Fitting an antibody to lactoylglutathione lyase

How do you hold on to a protein surface that is oily and charged at once? On this lactoylglutathione lyase from Bacteroides, methionine, leucine and phenylalanine lie among lysines and an arginine. A binder has to cover the nonpolar groups while leaving the charges, and any exposed backbone, with water or a suitable partner.

Here is the target: MLENARFHHIGFAVNDIEKVKPEYVAGGYVVSETVIEPIQKVYVAYACREGFPTVELLQPLDETSPIVKILAKNGPTPYHICYAVDDIDEAMQELRARKFMPLAKPIPGHGLDDALMVFMFKKNVGLVQLAQIKE

And here is the starting antibody Fv, with its heavy and light chains: VH: EVQLVESGGGLVQPGGSLRLSCAASGFTFDDFTIHWVRQAPGKGLEWVAYIIDEFNIKSYADSVKGRFTISADTSKNTAYLQMNSLRAEDTAVYYCARFPQFPDEDDQEDYWGQGTLVTVSS VL: DIQMTQSPSSLSASVGDRVTITCRASQSINDEVAWYQQKPGKAPKLLIYSASSRASGVPSRFSGSRSGTDFTLTISSLQPEDFATYYCQQDFLTPFTFGQGTKVEIK

Here is the predicted structure of the unmutated complex.
């Protein structure tokens, strides 16, 4: 299952990206500018450090954001892992065979240079994100 | 025992609004996807919307996008369908349902309410 | 959106007949098809999930199968209580579309 997938990032919900960025910078990360993901209703920034997992910081755009309830329940928290795949439709079919449910159709992710992405959910496993990114 | 009970149907004029309720017992909404399905008189089934409340995820059929809003209140174990800008073609029996999500284990049955009739007429 | 083309729209059969109803998906959807039975004035009831698995309490005369994007519901020996309308539904990706339905009438 997903034998050719590559790790892309850990999605980490936060209340305020700008308050969090300095801590990652102090930790040796390079943090991108904050951008808006209007379809997902979040602000995003990427914290990168060689040899370490990339962290996607996500802040709610407004009260309709899908991460509002996650933050209210848990405070700041990791909540998904994203895998890069060559063919998102094939990857979705593999996860559907394992009874993951797509939360929506694949859409371009502005924070992913418009790569197609989709969230897949399975109870007791949580959220997995697929991003169509060529190697 | 799992039960779903719809309410809030009735007669309404075109352009009007109604809110349907789906009260659940025997399970907690947090762990399940709740759907609305409608059936116009003498017609087939049409999927309308679903919600996954934990992630604030909602999806709608094209025929109702922008007019209908699904929501849930987990403290009341109740889902809602807010229907605005109603049209004659929205006349239907509206069912709420829980479809199987994890059929390998305990989740091999569907559950439906009895349906509530919405009539949109001048 | 994924279209589910169901046929026939209606059929008449005698008790004991083998009845076959088909659905074709407009794209690949794995085994993500459910079949429902609906009697007049009642909510639908699940018969088959994942293309071929019987739901709890469903008689063994009901079976489902898949060939590529073609899905089939078979009633091996029609009983009087099987007078109903049958629907397929894809549950692969939203919107979770239904077929148009097949009304089964007993001669």
């Amino acid at each position: 299952m997903l034998e050719n997938a590559r790790f892309h990032h850990i999605g980490f919900a936060v209340n305020d990206i700008e308050k969090v960025k300095p801590e990652y910078v102090a930790g040796g990360y390079v943090v991108s500018e904050t951008v808006i993901e209007p379809i997902q209703k979040v602000y995003v920034a990427y914290a990168c450090r060689e040899g370490f997992p990339t962290v996607e910081l996500l802040q709610p755009l407004d009260e309709t954001s899908p991460i509002v309830k996650i933050l209210a329940k848990n405070g700041p928290t990791p909540y998904h892992i994203c895998y890069a795949v060559d063919d998102i439709d094939e990857a979705m079919q593999e996860l559907r065979a394992r009874k993951f449910m797509p939360l929506a159709k694949p859409i371009p992710g502005h924070g992913l240079d418009d790569a197609l992405m989709v969230f897949m959910f399975k109870k007791n496993v949580g959220l997995v994100q697929l991003a169509q990114i060529k190697e | 025992e799992v039960q779903l009970v719809e309410s809030g149907g009735g007669l309404v004029q075109p352009g009007g609004s109604l809110r349907l309720s789906c009260a659940a017992s025997g399970f907690t909404f947090d762990d399940f996807t709740i759907h609305w399905v409608r059936q116009a008189p003498g017609k087939g089934l049409e999927w309308v919307a679903y919600i996954i409340d934990e992630f604030n995820i909602k999806s709608y059929a094209d025929s109702v996008k922008g007019r209908f809003t699904i929501s849930a209140d987990t403290s009341k174990n109740t889902a809602y369908l807010q229907m605005n800008s109603l049209r004659a073609e929205d006349t239907a029996v509206y069912y709420c349902a829980r479809f199987p999500q994890f059929p390998d284990e305990d989740d091999q049955e569907d559950y439906w309410g009895q349906g509530t009739l919405v009539t949109v007429s001048s | 959106d994924i279209q589910m083309t169901q046929s026939p729209s209606s059929l008449s059969a005698s008790v004991g007949d083998r009845v076959t109803i088909t659905c074709r998906a407009s794209q690949s959807i794995n085994d993500e098809v459910a079949w429902y039975q609906q009697k007049p004035g009642k909510a639908p009831k699940l018969l088959i999930y994942s293309a071929s698995s019987r739901a709890s309490g469903v008689p063994s005369r009901f079976s489902g199968s898949r060939s590529g994007t073609d899905f089939t519901l078979t009633i091996s020996s029609l009983q009087p209580e099987d007078f109903a309308t049958y629907y397929c539904q894809q549950d692969f990706l939203t919107p979770f579309t239904f077929g148009q339905g097949t009304k089964v009438e007993i001669k």

We number residues sequentially along each chain, without an antibody numbering scheme, and binder residues carry the label heavy or light. Every complex here is a model, and every binding outcome is a prediction drawn from it, not a measurement. Each mutant is compared with the parent, meaning the best design so far.

We begin in CDR-H1 with heavy p.Phe32Trp, where the phenylalanine has no steady contact with the target. The predicted effect on binding is essentially none. The tryptophan only grazes target Lys123, although heavy Gln101 picks up target Met101. The larger ring probably finds little to cover, and we keep the parent.

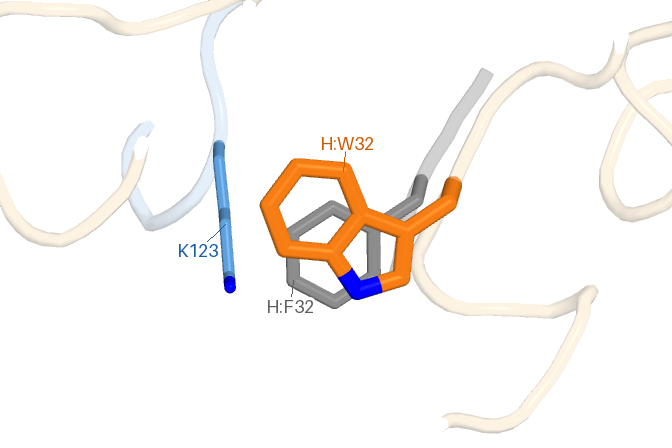
Heavy p.Phe32Trp beside target Lys123, with the old side chain gray, the new one orange and target residues blue. In every panel, a dashed line is a polar contact in that particular model; a bond that most other predictions lack is treated as absent in the text.

In CDR-L1, light p.Glu32Thr replaces a glutamate that packs against target Arg96 and forms salt bridges with it and with target Lys99. This is expected to leave the complex about as stable as before. Threonine keeps the packing and loses the bridges, while light Asp91 now pairs with the arginine, and heavy Gln101 and Phe102 reach target Met101. These gains may offset the loss. The parent stays.

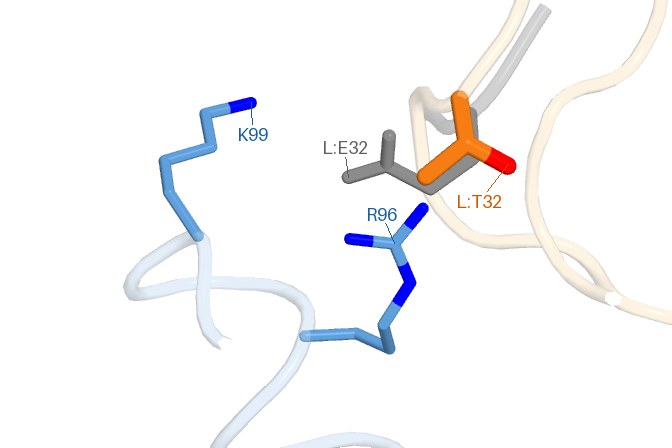
Light p.Glu32Thr with target Arg96 and Lys99.

Light p.Phe92Leu takes us to CDR-L3, where the ring lies against target Gln93 and Arg96 and the backbone hydrogen-bonds to that arginine. In the models, the mutant binds about as favorably as the parent, which we retain. Leucine merely brushes target Pro102, light Asn30 loses its bond to target Gln93, and light Glu32 loses its bridge to target Lys99. The contacts do not explain why this costs so little.

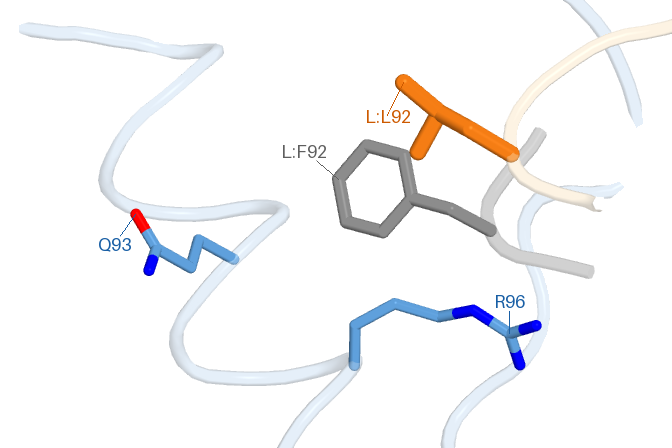
Light p.Phe92Leu with target Gln93 and Arg96.

Light p.Asn30Ser shortens a CDR-L1 residue that hydrogen-bonds to the backbone of target Gln93. Set against the parent, its computed binding is hard to tell apart. Serine only skims target Gln93, Arg96 and Ala97, and heavy Phe102 gains target Met101. Perhaps the original bond is worth little more than one to water. We leave the change behind.

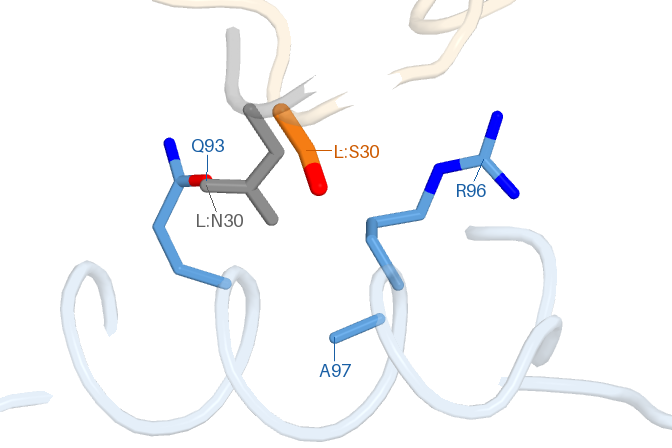
Light p.Asn30Ser with target Gln93, Arg96 and Ala97.

Now consider light p.Asp91Met in CDR-L3, where the aspartate bonds to target Arg96 through its backbone. Predicted binding moves neither up nor down appreciably. Methionine makes the same bond, which suggests that the negative charge is dispensable here. Again the parent stands.

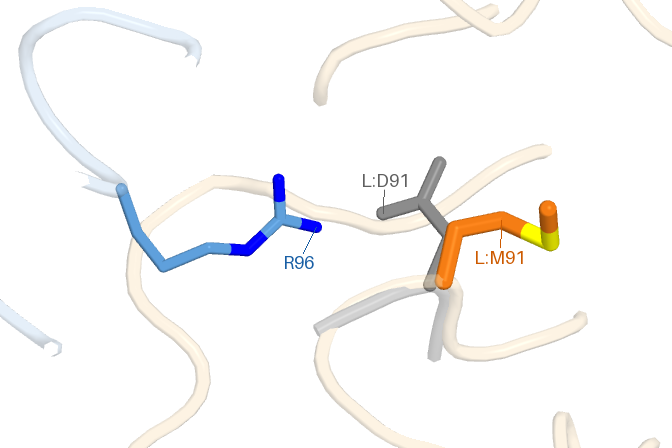
Light p.Asp91Met with target Arg96.

In CDR-H3, heavy p.Phe102Gly removes a ring that rests on target Lys123. The change is expected to strengthen the complex, and this mutant becomes the parent. Glycine itself hardly reaches target Lys99, but heavy Phe32 takes over the packing on target Lys123. Heavy Asp31 gains target Phe121 and a bond to the backbone of target Asn124, while heavy Asn56 gives up its bond to target Thr64. Removing the bulk plausibly lets the neighboring CDR-H1 settle closer.

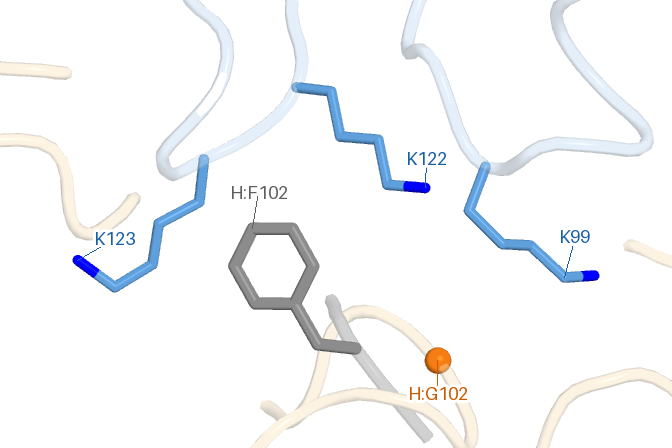
Heavy p.Phe102Gly with target Lys99, Lys122 and Lys123.

On this parent comes light p.Phe92Met, replacing a residue that packs on target Arg96 and bonds to it through the backbone. The modeled mutant binds far less favorably, and we discard it. Methionine packs on target Gln93 and Arg96 but lacks the backbone bond. Light Leu93 leaves target Ala104 and Lys105, and light Asp31 loses a bridge to target Lys99, although light Asp1 and Asp91 gain bridges to target Lys105 and Arg96, respectively. The loop may be seated differently, but the earlier parent tolerated leucine, so losing the ring is not a complete explanation.

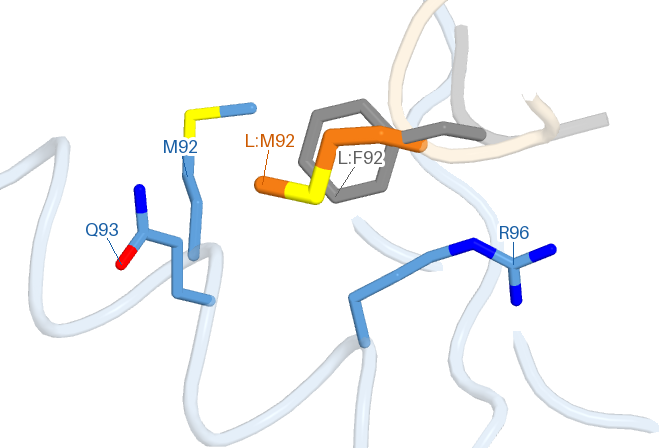
Light p.Phe92Met with target Met92, Gln93 and Arg96.

Back in CDR-H3, heavy p.Gln101Phe replaces a glutamine that lies only loosely against target Lys99, Phe121 and Lys123. Compared with the parent, its predicted binding is superior, so we carry it forward. The new residue bonds to target Arg96 through its backbone. Heavy Pro103 comes onto target Met101 and Phe121, and heavy Phe55 onto target Leu103. Meanwhile, heavy Asp31 and Phe32 lose their new links to target Asn124 and Lys123, and heavy Ile52 leaves target Phe121. The ring seems to act indirectly, by favoring a pose that covers the nonpolar patch.

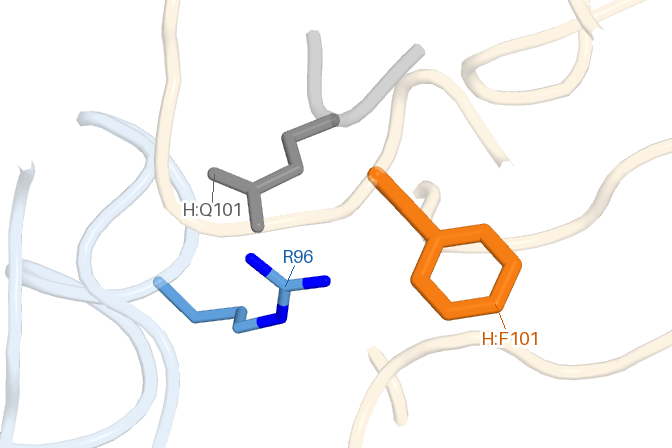
Heavy p.Gln101Phe with target Arg96, the old binder laid onto the new pose.

Heavy p.Ile52Tyr is in CDR-H2, where isoleucine now makes only glancing contact with target Met101 and Leu103. Predicted binding goes up, and this is our new parent. Tyrosine packs against target Leu103 and Phe121, and light Leu93 gains target Met92. The longer aromatic side chain probably fills space that isoleucine leaves open, outweighing the loss of heavy Asp31's packing and salt bridge with target Lys123.

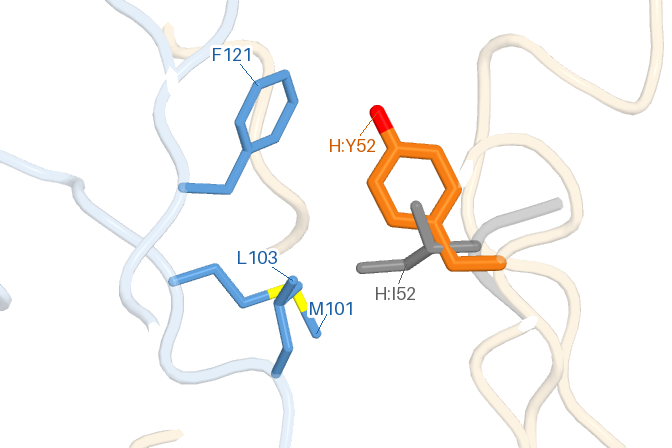
Heavy p.Ile52Tyr with target Met101, Leu103 and Phe121.

Light p.Thr94Trp enlarges a CDR-L3 residue that sits against target Ala104. This is expected to weaken the complex greatly, so threonine stays. Tryptophan touches both target Ala104 and Lys105, but heavy Thr33 and Tyr50 come off target Met101, and heavy Phe101 loses its bond to target Arg96. The indole likely props the interface open, gaining locally at the heavy chain's expense.

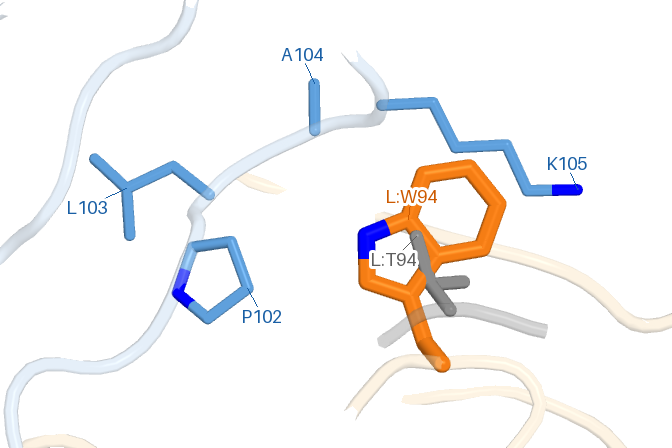
Light p.Thr94Trp with target Pro102, Leu103, Ala104 and Lys105.

With light p.Asp91Tyr, we revisit the aspartate whose backbone bonds to target Arg96. In the models, this mutant binds much less favorably than the parent and is dropped. That bond survives, and heavy Asn56 and Pro103 gain target Pro66 and Lys122, respectively. However, heavy Tyr52 leaves target Leu103, heavy Phe101 loses its bond to the arginine, and light Glu32 loses its bridge to target Lys99. Since flexible methionine was tolerated, albeit on an earlier parent, rigid bulk is a likelier cause than the missing charge.

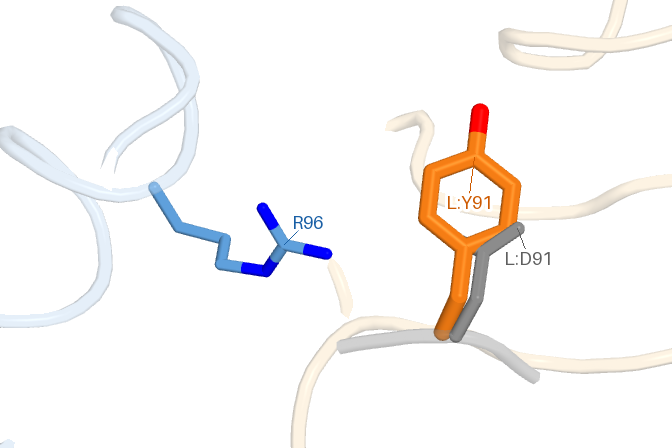
Light p.Asp91Tyr with target Arg96.

Next door, light p.Phe92Lys replaces a residue that by now packs on target Met92, Gln93 and Arg96 and still makes its backbone bond. Set against the parent, its computed binding is far inferior, and we keep phenylalanine. Lysine scarcely touches target Pro102. Light Asn30 loses its bond to target Gln93, heavy Tyr52 leaves target Leu103, and heavy Asp53 loses its backbone bond to target Lys69. A positive charge near the arginine may contribute, but neutral methionine also fares badly. With leucine tolerated only at the start, the need for this ring may depend on the parent.

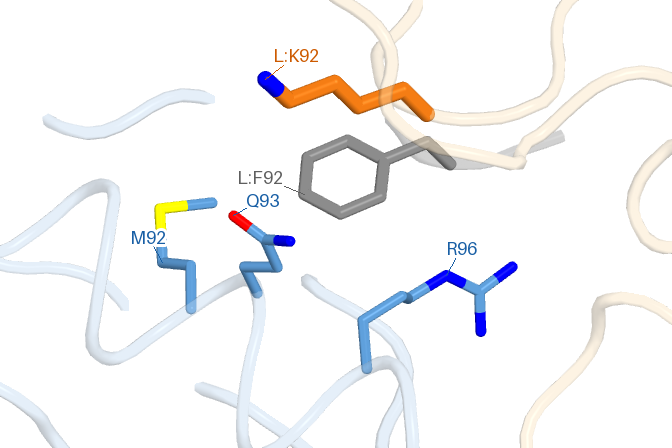
Light p.Phe92Lys with target Met92, Gln93 and Arg96.

Heavy p.Phe55Arg concerns a CDR-H2 ring nestled among target Ile70, Leu103, Phe121 and Leu127. Predicted binding goes down, and the parent stays. Of those partners, arginine keeps only Phe121, and heavy Pro103 slips off target Met101. A charged group that prefers water is probably a poor substitute for a ring in such oily surroundings.

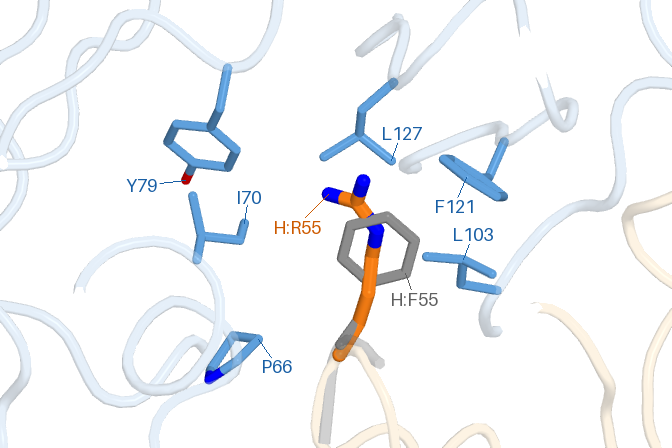
Heavy p.Phe55Arg with target Pro66, Ile70, Tyr79, Leu103, Phe121 and Leu127.

In CDR-H3, heavy p.Pro103Gly removes a proline that packs on target Met101 and Phe121 and shares a backbone-to-backbone hydrogen bond with target Lys123. The change is expected to weaken the complex, so we do not keep it. Glycine preserves that bond but loses the packing, and heavy Phe101 lets go of target Arg96. Proline probably supplies both a nonpolar surface and a stiffer loop.

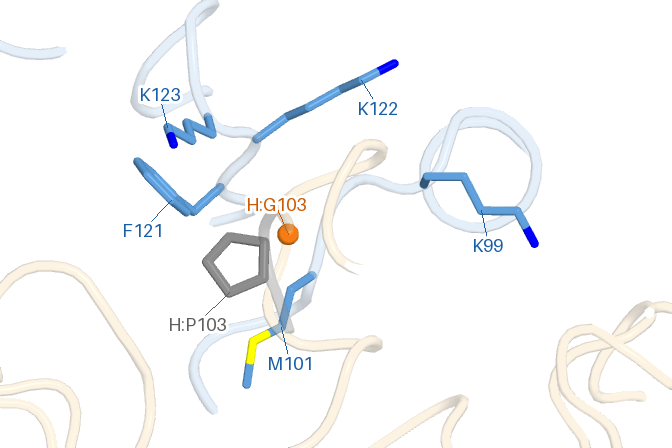
Heavy p.Pro103Gly with target Lys99, Met101, Phe121, Lys122 and Lys123.

Heavy p.Asn56Gly removes a CDR-H2 side chain that hydrogen-bonds to the backbone of target Glu63, Thr64 and Ser65 and packs against the threonine and serine. The modeled mutant binds far less favorably and is set aside. Glycine just grazes target Pro66 and Lys69. Heavy Tyr50, Phe55 and Ile57 find new contacts, but heavy Tyr52 leaves target Leu103, heavy Phe55 leaves target Ile70, and light Thr94 leaves target Ala104. The amide appears to anchor CDR-H2 and keep its neighbors in register.

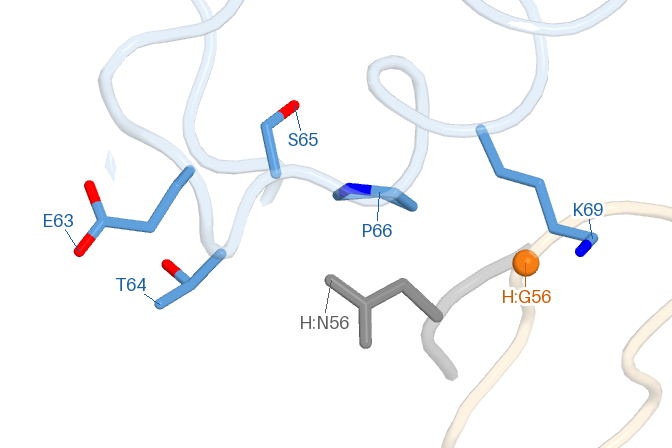
Heavy p.Asn56Gly with target Glu63, Thr64, Ser65, Pro66 and Lys69.

In CDR-L1, light p.Ser28Asn lengthens a serine that is only just in reach of target Gln93. Compared with the parent, its predicted binding is much the same, and we keep serine. Asparagine does pack against the glutamine and hydrogen-bond to it, but a bond at the rim may simply replace one to water.

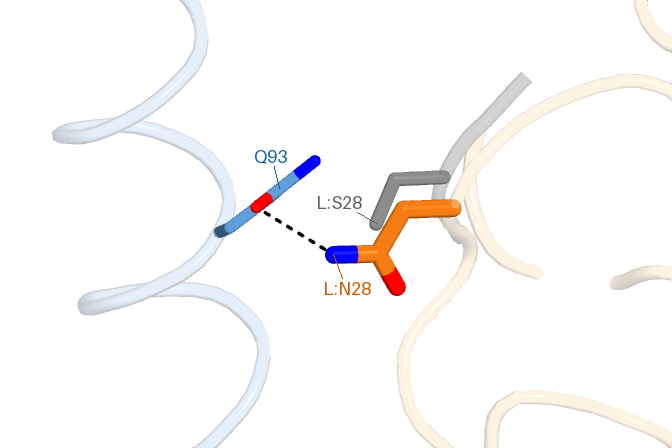
Light p.Ser28Asn with target Gln93.

That leaves the best design overall, with heavy p.Ile52Tyr, p.Gln101Phe and p.Phe102Gly and an unchanged light chain. It is predicted to bind far better than the start, and its modeled interface is a confident one.

Here is its sequence: VH: EVQLVESGGGLVQPGGSLRLSCAASGFTFDDFTIHWVRQAPGKGLEWVAYIYDEFNIKSYADSVKGRFTISADTSKNTAYLQMNSLRAEDTAVYYCARFPFGPDEDDQEDYWGQGTLVTVSS VL: DIQMTQSPSSLSASVGDRVTITCRASQSINDEVAWYQQKPGKAPKLLIYSASSRASGVPSRFSGSRSGTDFTLTISSLQPEDFATYYCQQDFLTPFTFGQGTKVEIK

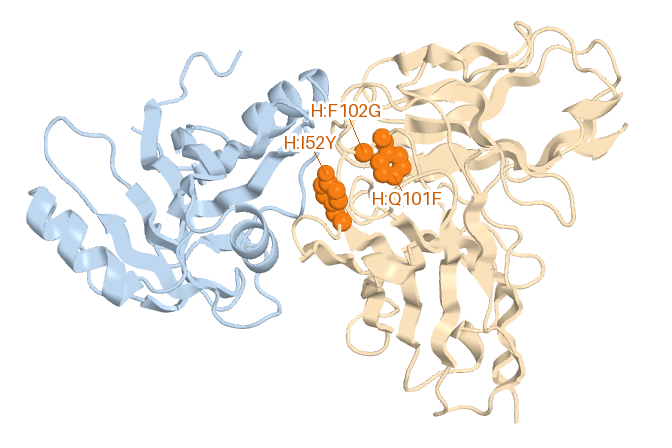
The whole final complex, with the target pale blue, the binder pale orange and the side chains that differ from the start as orange spheres.

So what does this target want? The predictions favor nonpolar cover for target Met101, Leu103 and Phe121, supplied by aromatic rings at heavy 50, 52 and 55 and proline at heavy 103. They favor an asparagine at heavy 56 to hold the backbone of target residues 63 to 65, and phenylalanine followed by glycine at heavy 101 and 102, apparently to seat CDR-H3. On the light chain, they favor keeping phenylalanine at 92 against the helix bearing target Arg96, and a small residue such as threonine at 94.

Around that core, heavy Asp53, Asp104 and Glu105 pair with target Lys69, Lys123 and Lys122, respectively, though their individual worth is untested. The salt bridges of light Glu32 and the polar contacts at light 28 and 30 make little predicted difference. What the models disfavor is large rings at light 91 and 94, methionine or lysine at light 92, arginine at heavy 55, and glycine at heavy 56 or 103.